A binder for this Immunity protein 45 domain-containing protein from Gammaproteobacteria faces a mixed chemical problem. The site is mostly loop, with aromatic rings and prolines to cover, charged side chains to accommodate and exposed backbone in need of hydrogen-bond partners. All structures and binding effects here are computed predictions, with no experimental measurement behind them.

Target sequence: MEWKKLVELEDENLWRGTVFRFPATYPFEPVVDFMLFLDSASESGFSLVCTTGYKSGHHEGGLPLEARAKGKVQAISKTRLIENWTNWVYPETSVTEVQVSEGYTQEIGIIA

Starting binder, a 75-residue minibinder: MTLDELRAEFEAMMERVLEAVDAGEVVHAEDYSPELLAFVRRTIRRLSRGRRELADPAERFAARRIYRRALAFLD

Co-folded model of the target and the binder:
């Protein structure tokens, strides 16, 4: 699983399954992951879910329609997410401290 | 309530809970004293009501975010 600084990521499109890792406080552990997933109930069709620790599975809110990438692709704009990190995701952490990965690795056995 | 007031309510709740965590009195929500639990529940109810009273869509979104964050303190 490869981690990069979100603000240094070159790709503009963030796809379902993208994971954001960042420092946090109670009720989360000192490091938390939020994963981007498809959610038809949110305006953009995307929401965040906590995937780490005691709060794993906790819905962390939908992203607004303006978060969607340009064009008719199923993605979130990296640029707009960075610009709105405080209002859309987690204001206690600077976006410059956020790491991003394309998703969790599939290291569990191969099905033949 | 205004969006700023909702935000201040959440921040006050967060500060009080973090004081209990820092004092070693709380590891998870199950450890809240009756007084702290009542305070957290009251805050969540106020955020829930207050967010529904906002007319502006952008403010309603922001208030919904705050409400979701507060729920993590109980769920």
């Amino acid at each position: 699983m490869e981690w990069k600084k979100l603000v240094e990521l070159e790709d503009e499109n963030l796809w379902r399954g993208t994971v954001f890792r960042f420092p946090a406080t109670y009720p989360f552990e000192p490091v938390v992951d939020f994963m981007l997933f498809l959610d038809s109930a949110s305006e953009s069709g995307f929401s965040l879910v906590c995937t780490t620790g005691y709060k794993s599975g906790h819905h962390e809110g939908g992203l607004p329609l303006e978060a969607r990438a340009k064009g008719k692709v199923q993605a979130i704009s990296k640029t707009r997410l960075i610009e709105n990190w405080t209002n859309w995701v987690y204001p206690e952490t600077s976006v410059t401290e956020v790491q991003v990965s394309e998703g969790y690795t599939q290291e569990i056995g191969i099905i033949a | 309530m205004t969006l700023d007031e909702l935000r201040a309510e959440f921040e006050a709740m967060m500060e009080r809970v973090l004081e209990a965590v820092d004092a070693g009195e709380v590891v998870h929500a199950e450890d809240y004293s009756p007084e702290l639990l009542a305070f957290v529940r009251r805050t969540i109810r106020r955020l829930s009501r207050g967010r529904r009273e906002l007319a502006d869509p952008a403010e309603r979104f922001a208030a919904r975010r705050i409400y979701r964050r507060a729920l993590a303190f109980l769920d």

At the outset, the binder's first helix and the following loop gather around the target's Tyr26. Its third helix runs along the target's Lys55 to Pro64 stretch and reaches Trp88 to Glu92. Each round mutates the working design, the best so far, and is judged against it.

The first round, R68E, leaves predicted affinity about the same. Arg68 in the binder's third helix lies against the target's His59 and Gly61, whereas glutamate only grazes that loop. The arginine's packing therefore seems to contribute little, and the starting binder remains the working design.

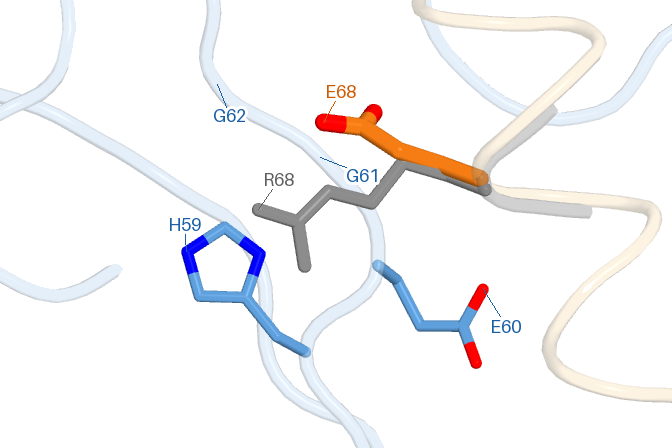
R68E beside target His59, Glu60, Gly61 and Gly62, with the old side chain gray, the new one orange and target residues blue. Only one of the repeated predictions is pictured each time, with dashes for its possible hydrogen bonds; the description keeps to bonds found in a majority of the models.

V26S/I44L/A72S comes out far behind in the prediction. Binder Val26 had packed against target Tyr26, Ala72 had made a backbone hydrogen bond to target Lys55, and Ile44 in the second helix had no stable target contact. The mutant cannot be placed reliably on the target, and the blame cannot be assigned to any one mutation.

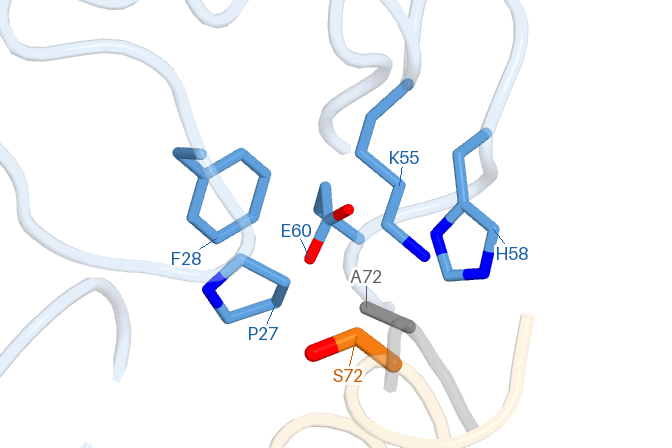
A72S with target Pro27, Phe28, Lys55, His58 and Glu60.

A72M alone is predicted to diminish binding. Methionine keeps the backbone bond and adds packing against the target's Pro27, Phe28, Lys55 and His58. Contacts shift elsewhere, however: among other changes, binder Arg68 leaves target His59, and binder Arg69 trades target Pro91 for Tyr90. The extra bulk may alter how the third helix sits.

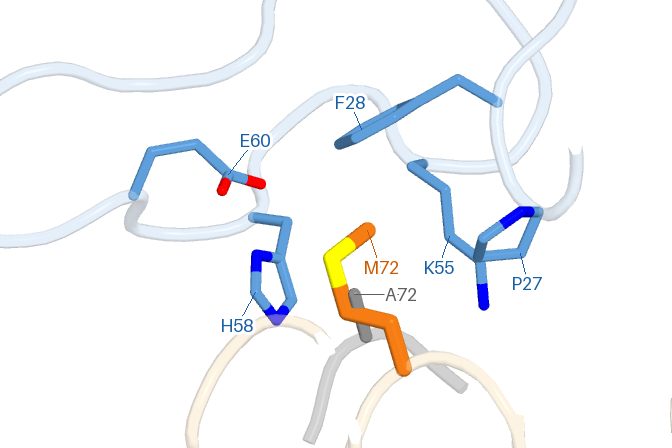
A72M among target Pro27, Phe28, Lys55, His58 and Glu60.

With F73L, predicted affinity decreases sharply. Phe73, near the end of the binder's third helix, rests on the target's Tyr26 and Pro27, and with leucine no dependable complex emerges. A flat aromatic face suits both tyrosine and proline rings, and a smaller, branched side chain probably cannot replace it.

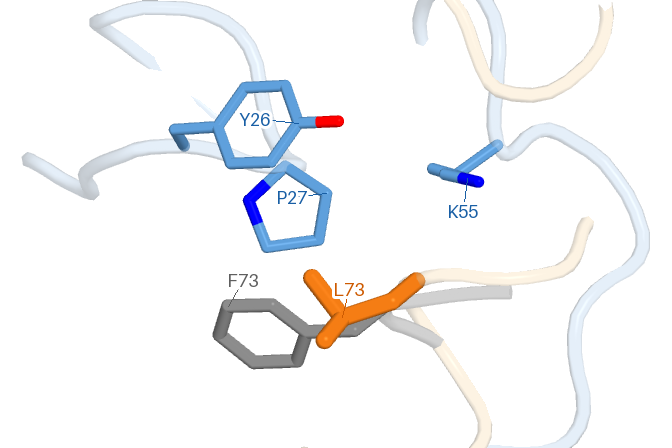
F73L next to target Tyr26, Pro27 and Lys55.

M14R is predicted to boost binding. Met14 in the binder's first helix only brushes the target's Glu92. Arginine packs against that glutamate, forms a salt bridge with it and hydrogen-bonds to target Thr25, so its long, charged side chain plausibly ties the two loops to the binder. Although binder Glu11 now lies near the like-charged Glu92, this becomes the working design.

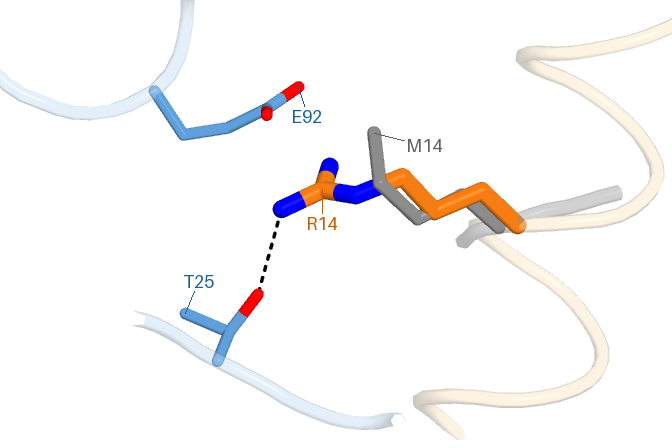
M14R with target Thr25 and Glu92.

E30M makes no appreciable difference to predicted affinity. The binder's loop residue Glu30 hydrogen-bonds to target Tyr54, while methionine finds no lasting partner. That bond appears dispensable, perhaps because water can replace it, and Glu30 stays.

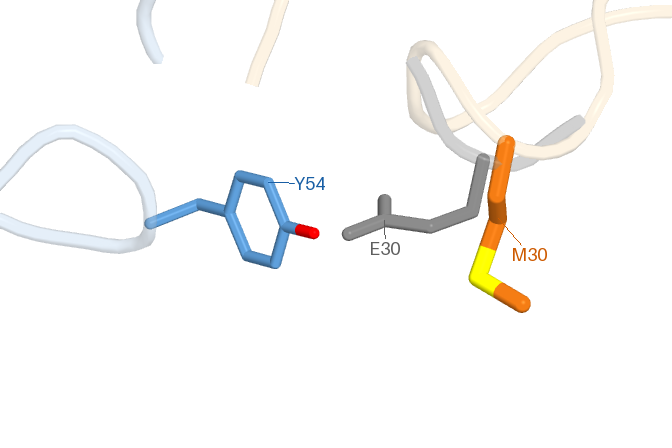
E30M near target Tyr54.

A72F comes out behind in the prediction. The ring reaches the target's Pro27, Phe28, Lys55 and His58, but the backbone bond to Lys55 disappears, as do contacts made by binder Glu30, Arg68 and Asp75. As with methionine, filling this space seems to disturb the neighbors more than it helps.

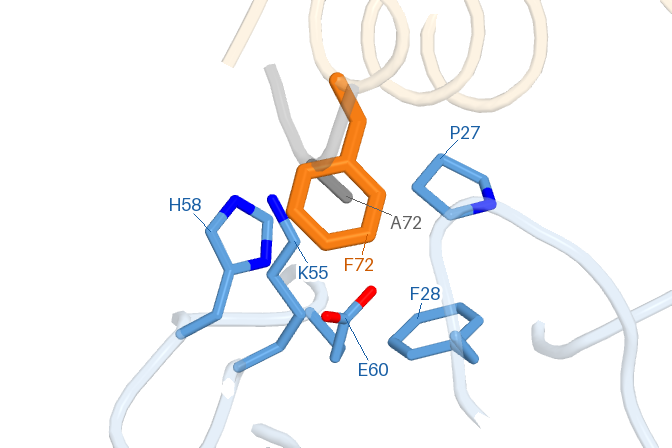
A72F among target Pro27, Phe28, Lys55, His58 and Glu60.

Predicted affinity decreases steeply with R14A. Alanine is too short to reach the target's Thr25 or Glu92, so the hydrogen bond, packing and salt bridge all go. Binder Glu11 no longer sits close to Glu92, but that relief does not compensate, which supports a direct role for Arg14.

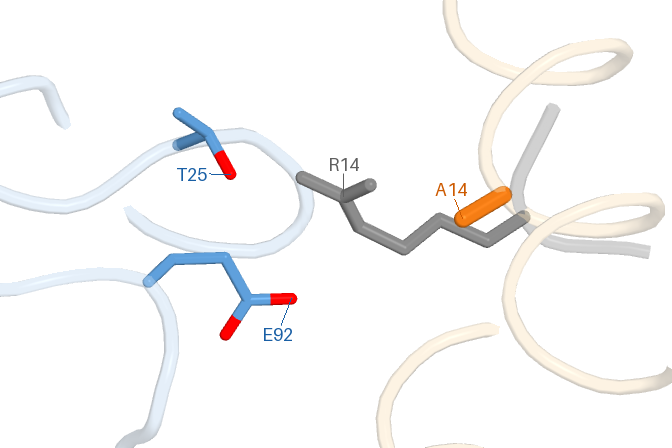
R14A with target Thr25 and Glu92.

R65K comes out ahead in the prediction and is carried forward. Arg65 in the binder's third helix hydrogen-bonds to the backbone of target Glu60, Trp88 and Val89. Lysine keeps the bonds to Glu60 and Trp88 and packs on Trp88 in place of Val89. Its compact ammonium group may fit better among the backbone carbonyls, though the contacts alone do not explain the gain.

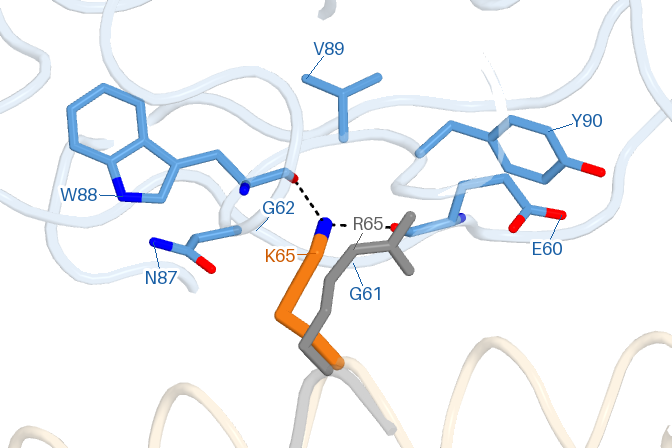
R65K between the target's Glu60 to Gly62 and Asn87 to Tyr90 segments.

With E11S/A29Q/D75F, predicted affinity increases, and all three mutations enter the working design. Ser11 removes a negative charge from the binder's first helix near target Glu92. In the binder's loop, Ala29 was only skimming target Tyr26, whereas Gln29 bonds to it through the backbone and also hydrogen-bonds to target Lys55. Phe75, at the binder's C-terminus, keeps the backbone bond that aspartate made to Lys55. Less repulsion and new polar contacts are both plausible causes, but their shares are unknown.

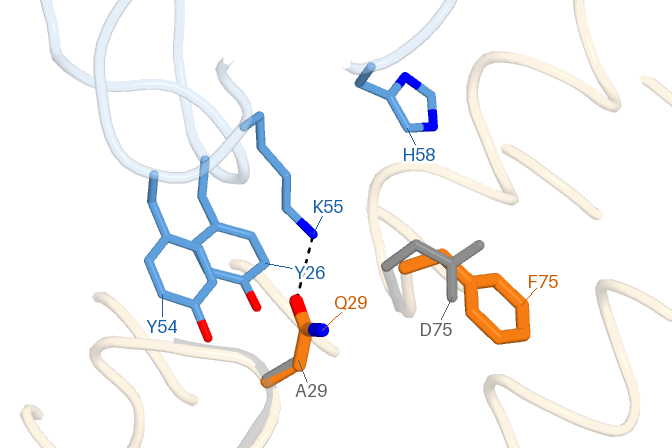
A29Q and D75F with target Tyr26, Tyr54, Lys55 and His58.

V21I/Q29E/F61L is predicted to diminish binding. Binder Ile21 still packs on target Tyr26, and Glu29 gains a salt bridge to target Lys55 and contacts with Tyr54. In the third helix, Leu61 keeps target Pro64 but loses the contact phenylalanine had with Trp88. Binder Lys65 also loses its bond to Trp88, and binder Val26 slips off Tyr26. A looser hold on these aromatics may outweigh the new polar contacts, but no mutation is isolated.

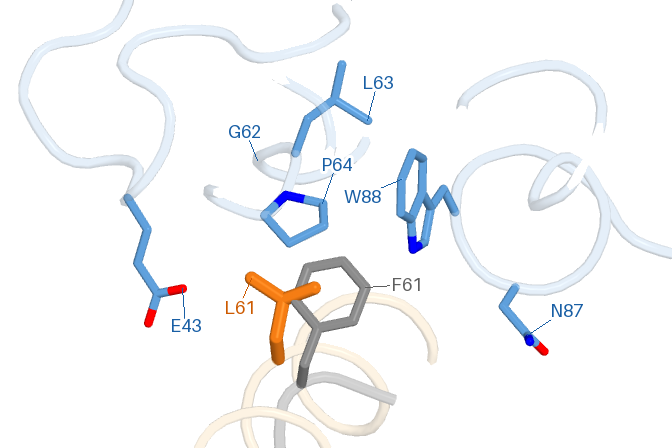
F61L with nearby target residues including Leu63, Pro64, Asn87 and Trp88.

R64T leaves predicted binding essentially level and is not adopted. Arg64 in the binder's third helix forms a salt bridge with target Glu43, which threonine cannot make. The pair may be worth little, or its loss may be offset by new contacts from binder Gln29 to target Tyr54 and from binder Lys65 to target Gly62.

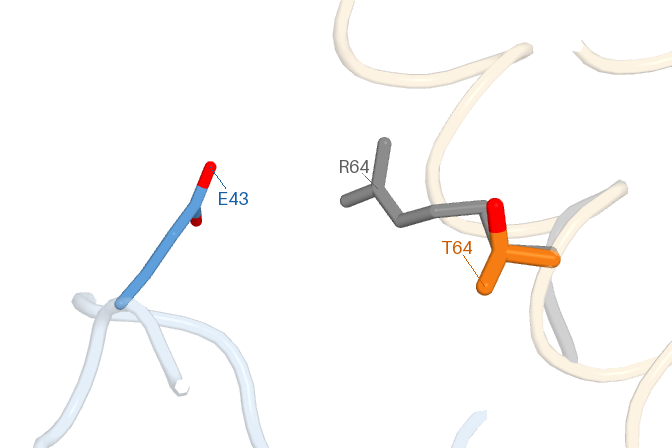
R64T opposite target Glu43.

H28N/Y32A/F73R falls far behind in the prediction, with no reliable binding arrangement. It removes the binder's His28 ring from target Tyr54, its Tyr32 ring and hydrogen bond from target Tyr26, and its Phe73 ring from Tyr26 and Pro27. Given the result with F73L, losing Phe73 could be enough, so little can be concluded about the other two positions.

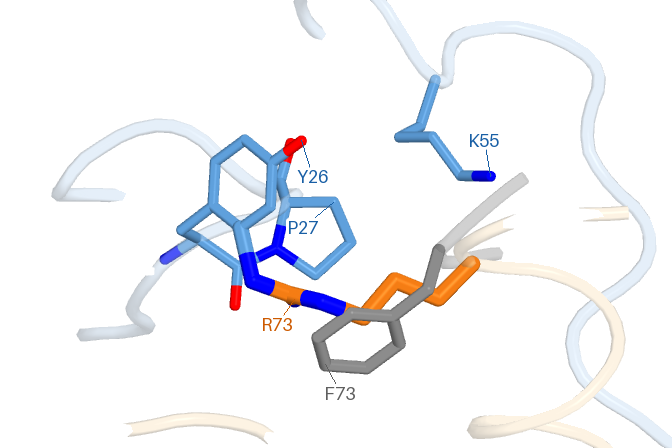
F73R next to target Tyr26, Pro27 and Lys55.

Predicted affinity holds steady with L71Q. Leucine and glutamine alike make only glancing contact with target His58 from the binder's third helix, so polarity seems to matter little at this edge. The working design keeps leucine.

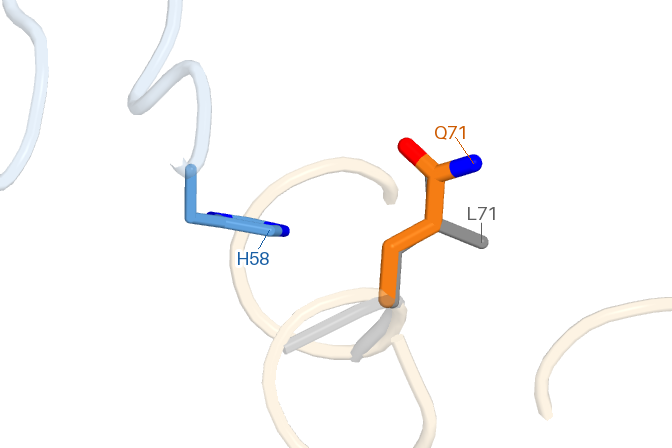
L71Q near target His58.

Q29D is also about neutral in the prediction. Aspartate preserves the backbone bond to target Tyr26 and turns the hydrogen bond with target Lys55 into a salt bridge. Either a neutral or a charged acceptor apparently serves this lysine, and Gln29 is retained.

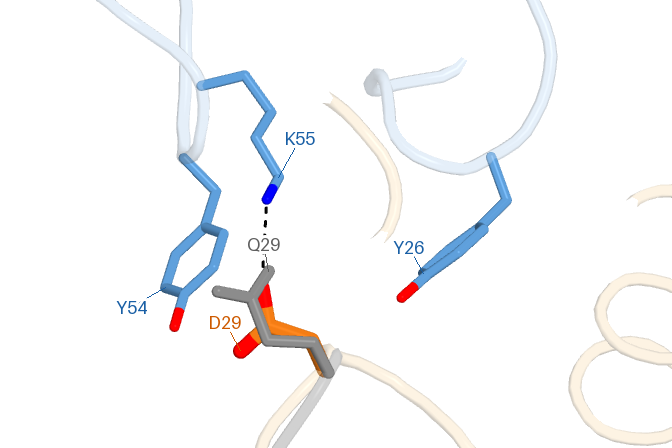
Q29D with target Tyr26, Tyr54 and Lys55.

L18A/Q29P/K65Q is predicted to diminish binding greatly. Ala18 gives up the binder's faint first-helix contact with target Thr25 and Tyr26. Pro29, which has no backbone NH, packs on target Tyr54 but loses the bonds to Tyr26 and Lys55. Uncharged Gln65 holds target Trp88 but releases Glu60. Binder Arg14 also loses target Thr25, so the damage is widespread and cannot be traced to a single mutation.

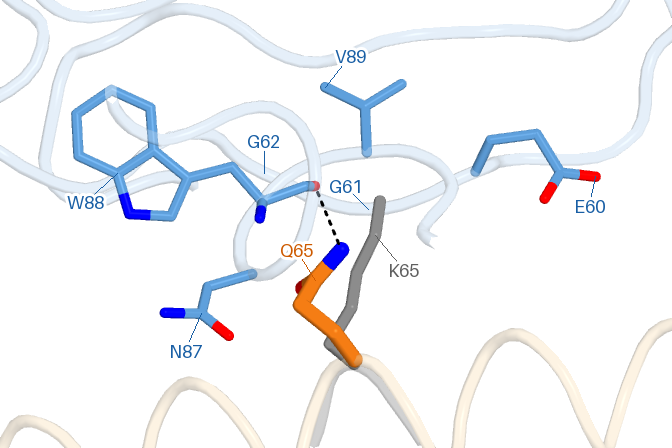
K65Q between the target's Glu60 to Gly62 and Asn87 to Val89 segments.

With R69L, predicted affinity decreases. Arg69 in the binder's third helix lies on target Pro91 and forms a salt bridge with Glu92. Leucine keeps Pro91 and adds target Phe28 and Tyr90, but forfeits the charge pair, while binder Ala72 loses its contacts with target His58. The added hydrophobic packing does not appear to repay those losses.

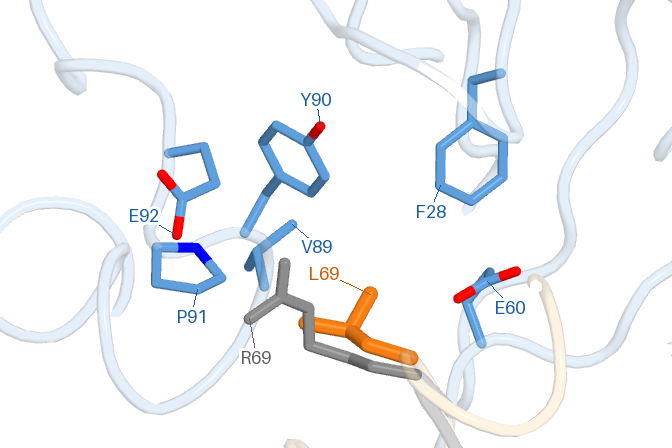
R69L with target residues including Phe28, Tyr90, Pro91 and Glu92.

V17Y comes out far behind in the prediction. Val17 in the binder's first helix packs against target Tyr26, and the mutant yields no trustworthy complex. The large new ring probably crowds the space that Tyr26 occupies or disrupts the binder's own packing.

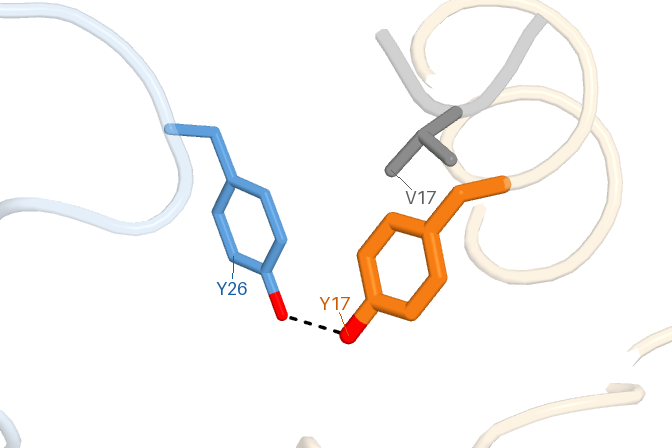
V17Y beside target Tyr26.

R69K is predicted to diminish binding. Lysine keeps the salt bridge with target Glu92 but loses the packing on Pro91. Taken with R69L, this suggests that the position needs both charge and packing, which arginine's broad guanidinium group and long chain supply together.

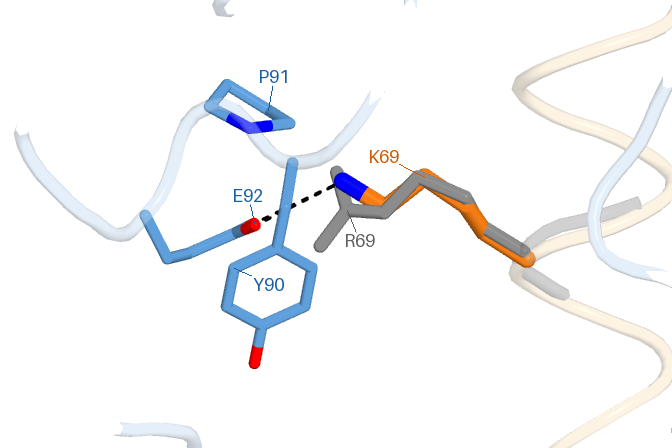
R69K with target Tyr90, Pro91 and Glu92.

The best design overall carries E11S/M14R/A29Q/R65K/D75F. It comes out far ahead of the starting binder in the prediction, with a confidently modelled interface.

Final sequence: MTLDELRAEFSAMRERVLEAVDAGEVVHQEDYSPELLAFVRRTIRRLSRGRRELADPAERFAARKIYRRALAFLF

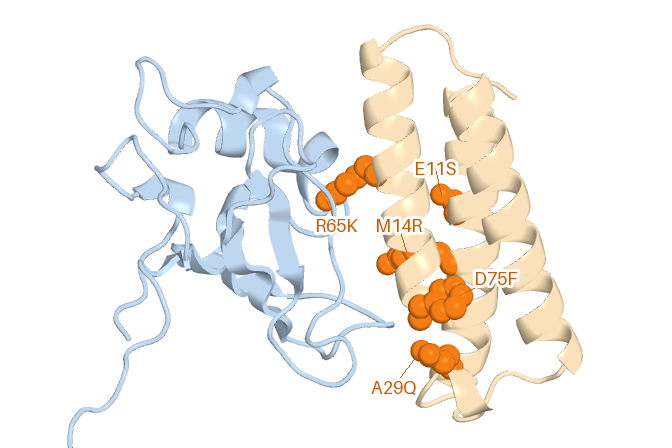
The final complex, with the target pale blue, the binder pale orange and side chains that differ from the start shown as orange spheres.

The predictions favor a snug enclosure for the target's Tyr26, formed by binder Val17, Val21, Val26, Tyr32 and Phe73. The clearest requirements there are a compact side chain at 17 and an aromatic ring at 73, which also covers target Pro27. Around target Glu92, they favor arginine at binder positions 14 and 69, each combining a salt bridge with a further contact to Thr25 or Pro91. Lysine is preferred at binder position 65, where it links the backbone of target Glu60 and Trp88.

With less certainty, since the evidence comes from combined mutations, the predictions favor phenylalanine at binder position 61, no negative charge at 11, and a residue at 29 that keeps its backbone NH and can accept a hydrogen bond from target Lys55. Binder positions 30, 64, 68 and 71 tolerate the substitutions tried. The changes to avoid are bulk at 17 or 72, loss of the ring at 73, and replacement of the arginines at 14 and 69.